# Side-chain recognition between a minibinder and a PadR regulator

The starting design is a helical minibinder of 75 residues that lays its first helix against a PadR family transcriptional regulator from Deinococcus. All structures and binding effects here are computed, and none has been measured.

Target sequence: MNTREQLRLLILAVLERQPEHGYAIAQAIKARSDGLLNAREGTLYPALHALEAEGMVESHEHEIGGRVRREYRLTQKGGGALAKSRRQWEQQVRAVGAVIGGRYESQRMAGAGHAGPARRGHGPRQGRHAGPLAGRGSG

Starting design: SEEEEKIEEALNDLFDLKMFVYATDDPEELKRESKKRIREIREFAKDLNPKVRREIERALEDVEEEVREKARRLR

Binder F15 sits among target G22, Y23, L44, Y45 and L48. On one side, binder L11 and N12 lean on target Y23; on the other, binder M19 and Y22 meet target Y45 and H49. Salt bridges join binder D13 to target R67 and binder K18 to target E41. Each mutant is compared with its parent, the best design so far.

## L to I at position 11, K to V at 18, E to Q at 40, F to Y at 44

In predicted binding, these swaps are a step backward from the parent. The mutant cannot be placed reliably, so its contacts are unknown. Valine cannot reproduce binder K18's salt bridge to target E41, which may contribute.

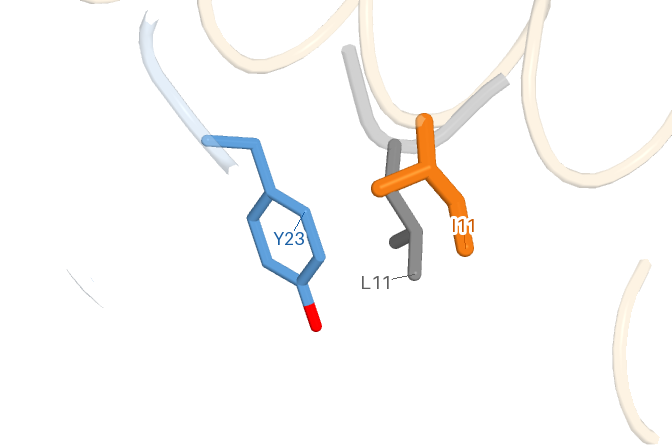
L to I at position 11 is overlaid on the parent's pose near target Y23, with the old side chain gray, the new orange and the target blue. Only one of the repeated predictions is pictured each time, with dashes for its possible hydrogen bonds; the text counts only contacts that most of the models share.

## L to K at position 11, E to D at 61

Modeled binding improves, and this mutant becomes the parent. Binder K11 rests on target Y23 as leucine did, while binder position 61 makes no lasting contact either way. These contacts leave the gain unexplained.

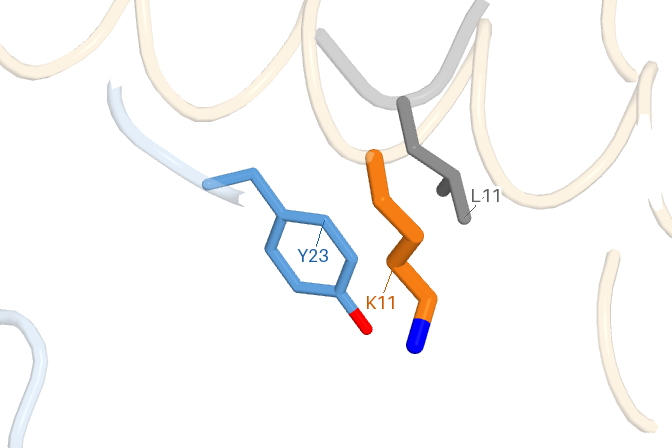
L to K at position 11 appears beside target Y23.

## R to Q at position 75

This mutant should bind about as well as the parent, which stays. Neither side chain engages the target steadily from the binder's tail.

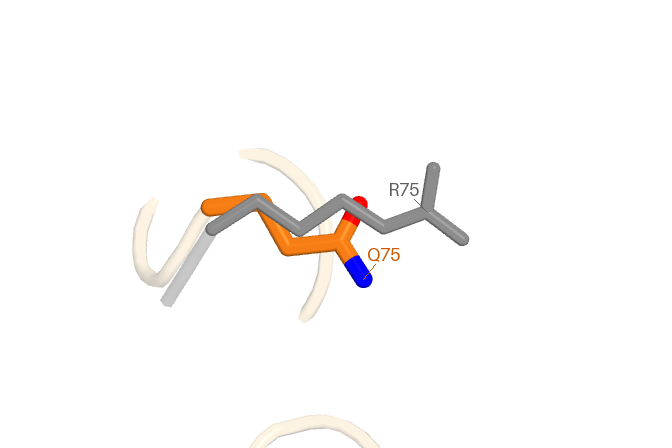
R to Q at position 75 has no target residue near enough to draw.

## N to Q at position 12, A to R at 23, K to R at 36, R to Q at 75

The computed effect on binding is strongly favorable, and all four swaps carry forward. Binder Q12 lies against target H21, Y23 and R69, whereas the parent's asparagine touches H21 and hydrogen-bonds to the Y23 backbone.

Binder R23 replaces an alanine that grazes target H49, and it forms a salt bridge with target E52 despite lying against positive target R70. Binder position 36, previously unengaged, now pairs with target E63 and hydrogen-bonds to the target G66 backbone. Reaching these acidic groups plausibly helps, although no swap can take sole credit.

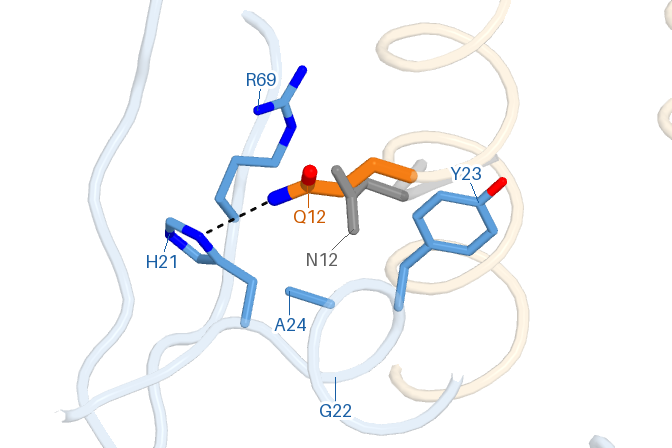
N to Q at position 12 appears with target H21, Y23 and R69.

## K to Q at position 11, R to K at 36

Versus the parent, this mutant is predicted to be the weaker binder. Binder Q11 still meets target Y23, but binder E8 loses its hydrogen bond there. Binder K36 releases target E63 and G66, suggesting that arginine's reach and forked tip offer something beyond charge.

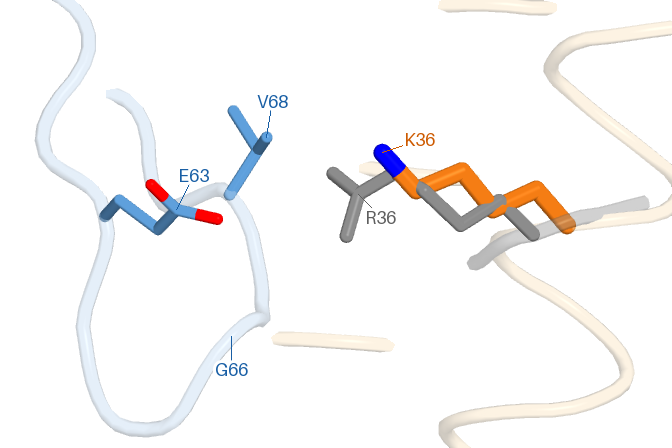
R to K at position 36 appears with target E63, G66 and V68.

## D to E at position 13, F to D at 15, D to W at 16, M to F at 19

Judged against the parent, these swaps greatly diminish predicted binding, and no dependable pose emerges. Aspartate would put a charge where binder F15 nestles among target Y23, L44 and Y45. Tryptophan cannot accept binder D16's hydrogen bond from the target R70 backbone. Either change could be costly.

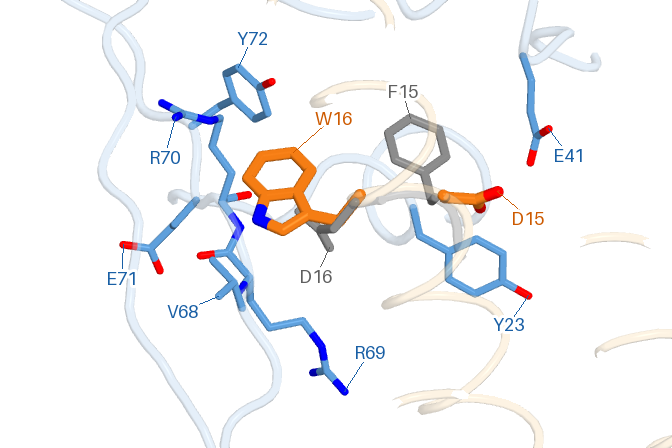
D to W at position 16 and F to D at 15 are overlaid on the parent's pose near target Y23, E41, R69 and R70.

## Q to R at position 12, K to E at 18

For modeled binding, this pair is a large step backward. Binder R12 keeps contact with target Y23 but brings positive charge near target R69. Binder E18 hydrogen-bonds to target Y45 yet faces negative target E41, formerly its salt-bridge partner. Repulsion is a likely cause, and binder R36 also loses its target contacts.

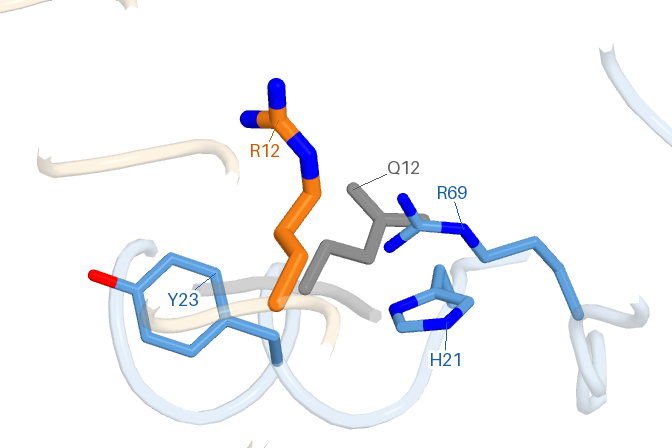
Q to R at position 12 appears with target H21, Y23 and R69.

## D to L at position 16, Y to F at 22

Predicted binding worsens sharply, and the mutant's placement is uncertain. Phenylalanine retains the ring that binder Y22 sets against target Y45, P46 and H49. Leucine, however, removes the carboxylate that binds the target R70 backbone, making it the likelier, though unproven, cause.

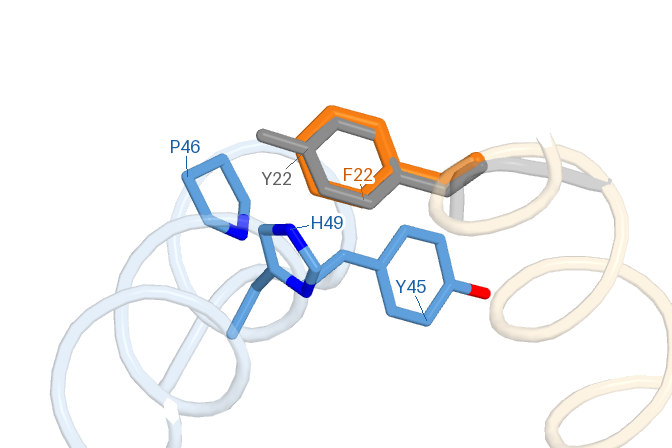
Y to F at position 22 is overlaid on the parent's pose near target Y45, P46 and H49.

## E to Y at position 9

This mutant is expected to bind less tightly than the parent. Binder Y9 leans on target R67 where glutamate forms a salt bridge, while binder R36 and F44 lose their contacts. Charge pairing apparently suits this site better than aromatic packing.

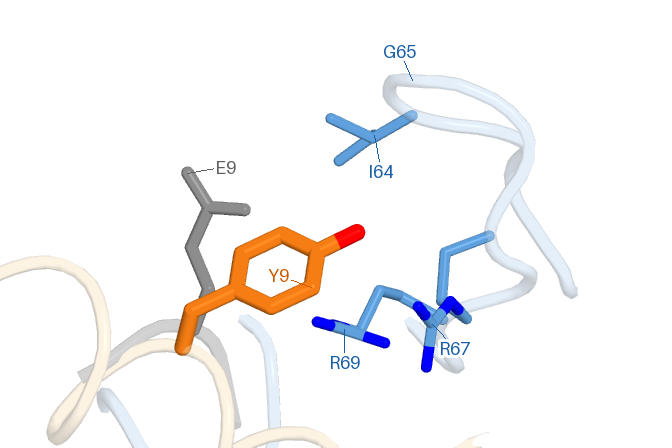
E to Y at position 9 appears with target I64, G65, R67 and R69.

## R to S at position 36, R to L at 37, E to N at 40, F to I at 44

The modeled effect on binding is strongly unfavorable. The salt bridges from binder R36 and R37 to target E63 and E61 vanish, and binder I44 only brushes target R67, where phenylalanine rests. The second helix largely disengages, which probably explains the loss.

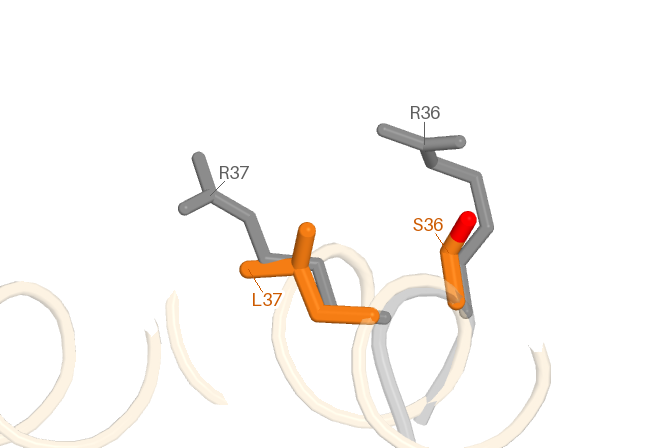
R to S at position 36 and R to L at 37 appear with the parent overlaid on the mutant's pose and no target residue nearby.

## Y to F at position 22, R to T at 23, R to I at 37, E to N at 40

Beside the parent, this mutant is predicted to be much the weaker binder. Binder F22 keeps tyrosine's contacts. Binder T23 touches target H49 but forfeits the bridge to target E52, and binder I37 leaves target E61 and V68. The missing charge pairs seem the likeliest explanation.

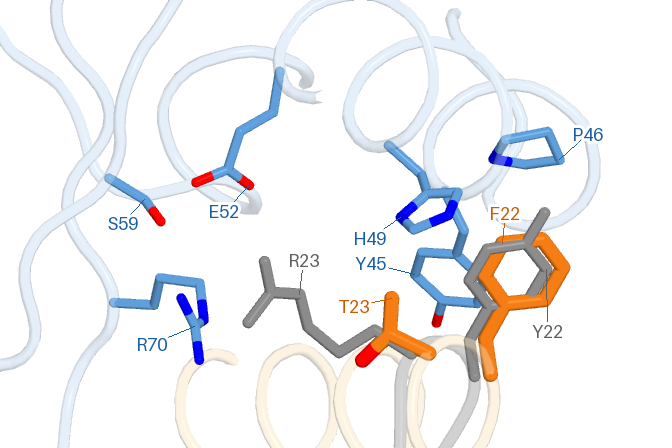
Y to F at position 22 and R to T at 23 appear with target Y45, H49, E52 and R70.

## K to Y at position 11, Q to W at 12

Relative to the parent, these swaps confer greatly diminished binding in the model. Both aromatic residues keep their predecessors' partners, including target Y23, while binder E8 loses its hydrogen bond to that tyrosine. Crowding is possible, but the contacts hardly explain so large a decline.

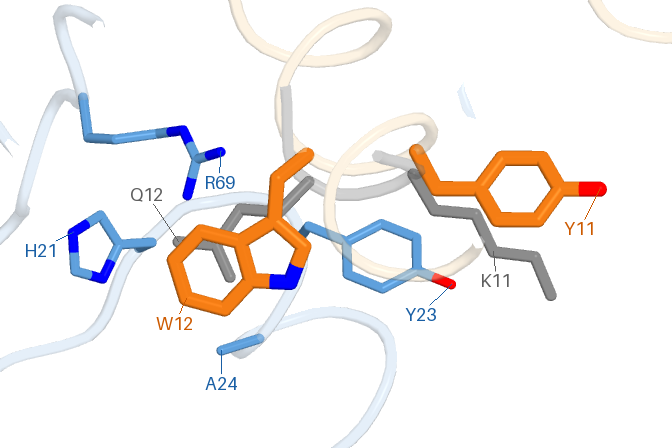
Q to W at position 12 and K to Y at 11 appear with target H21, Y23 and R69.

## M to T at position 19

In predicted binding, this swap is a setback. Binder M19 lies against target Y45 and H49, whereas threonine merely skims target Y45, R70 and Y72. Binder R23 picks up target H49, but binder R36 disengages. The short, branched side chain probably fills this space less well.

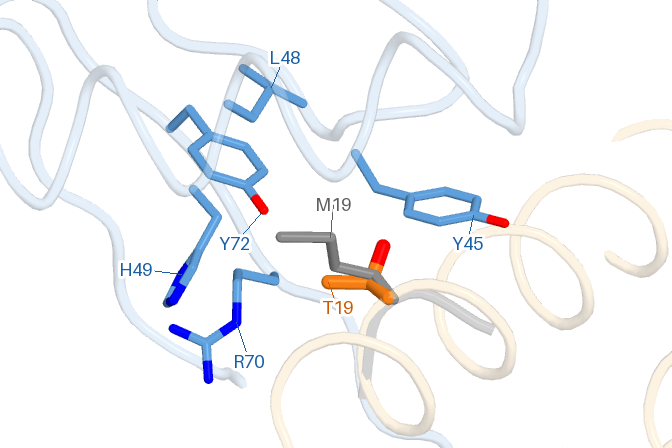
M to T at position 19 appears with target Y45, H49, R70 and Y72.

## E to R at position 5, Q to E at 12, M to Y at 19, Y to F at 22

Computed binding worsens with this set. Binder position 5 stays unengaged, and binder F22 keeps tyrosine's partners. Binder E12 gains a salt bridge to target R69, but binder Y19 trades target H49 for R70, and binder R36 loses target E63. Those shifts may outweigh the new pairing.

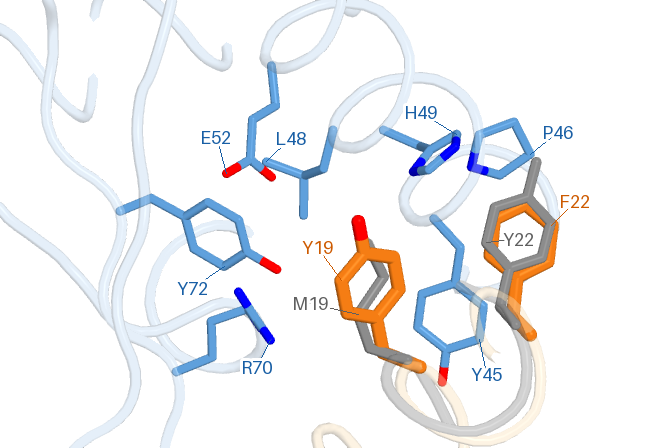
M to Y at position 19 and Y to F at 22 appear with target Y45, P46, H49 and R70.

## D to N at position 13, K to M at 18, R to L at 23, E to G at 33

This mutant is expected to bind far less tightly than the parent, and it finds no trustworthy placement. The first three swaps remove charges that pair with target R67, R69, E41 and E52, a plausible cause. Glycine may also loosen the second helix, where binder E33 grazes target V68.

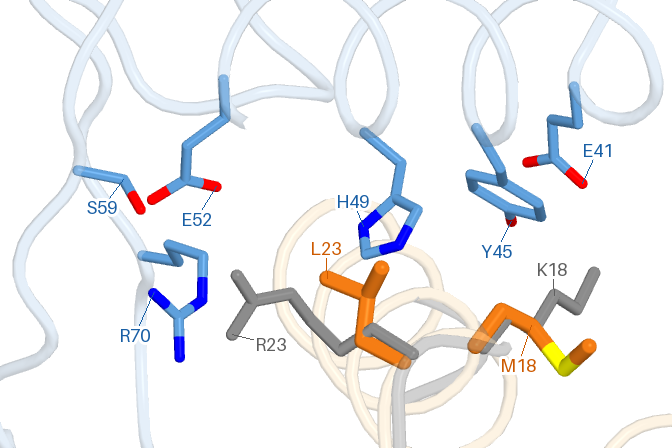
R to L at position 23 and K to M at 18 are overlaid on the parent's pose near target E41, Y45, E52 and R70.

## E to A at position 40

The predicted effect on binding is favorable, and this mutant becomes the parent. Binder E40 only skirts target G65, G66 and R67, whereas alanine settles against G66. Binder R36 gives up its hydrogen bond there, and binder E9 gains a backbone hydrogen bond with target R69. A methyl group may fit this glycine loop better than a long, charged side chain.

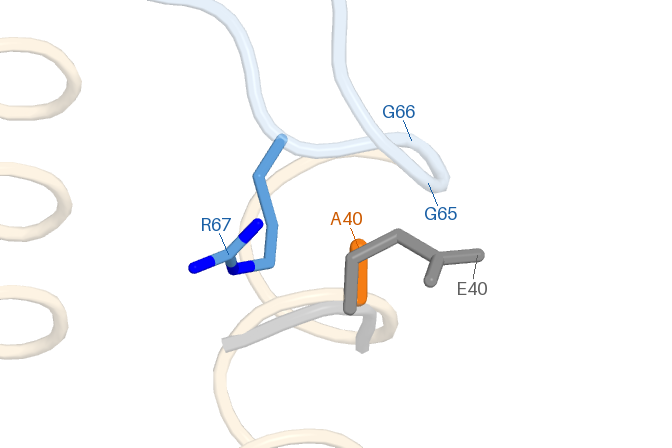
E to A at position 40 appears with target G65, G66 and R67.

## E to A at position 55

Versus the parent, this mutant is predicted to be about an equally good binder, and it is not kept. Neither residue makes a lasting target contact from the binder's third helix.

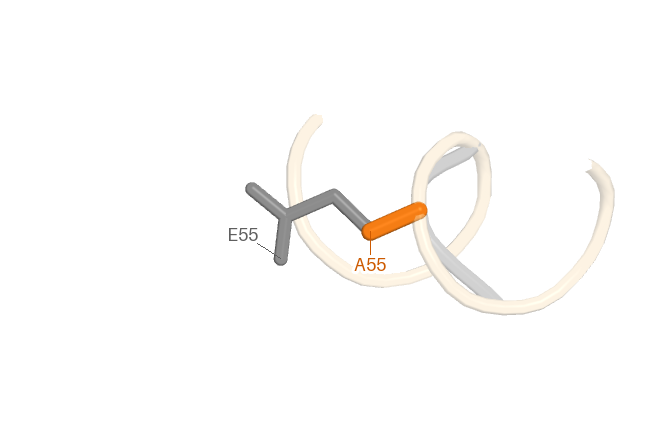
E to A at position 55 has no target residue close enough to show.

## The resulting design

The best design is the mutant with E to A at position 40, which also inherits K11, Q12, R23, R36, D61 and Q75. Its predicted binding far exceeds that of the start, and its interface is modeled with confidence.

Final design: SEEEEKIEEAKQDLFDLKMFVYRTDDPEELKRESKRRIRAIREFAKDLNPKVRREIERALDDVEEEVREKARRLQ

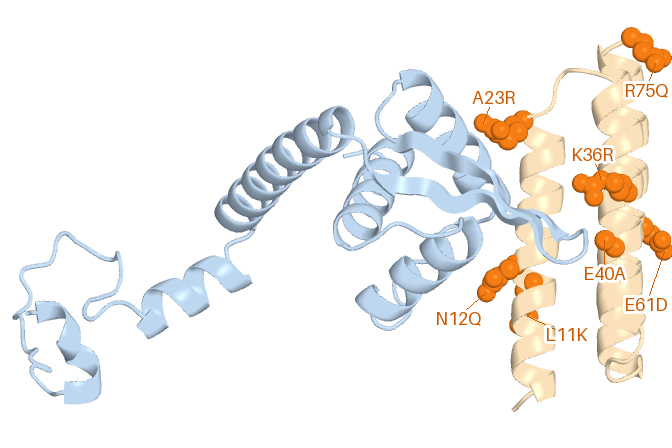
The final complex shows the target in pale blue, the binder in pale orange and the side chains changed from the start as orange spheres.

## What this target wants

The predictions favor a first helix with a nonpolar center, where binder F15, M19 and Y22 gather around target Y45. Beside it, binder K11 and Q12 suit target Y23 better than a pair of large aromatics.

Around that center, they favor complementary charges. Acidic binder E9, D13 and D16 serve target R67, R69 and the R70 backbone. Basic binder K18, R23, R36 and R37 meet target E41, E52, E63 and E61, respectively. On the second helix, small A40 fits against target G66, and F44 rests on target R67.

Among these binder positions, only 9, 19 and 40 are swapped alone, so the other preferences are inferred from combined swaps and modeled contacts. The predictions argue against shortening or charging the nonpolar center, stripping the surrounding salt bridges, and turning a paired charge into a repelling one.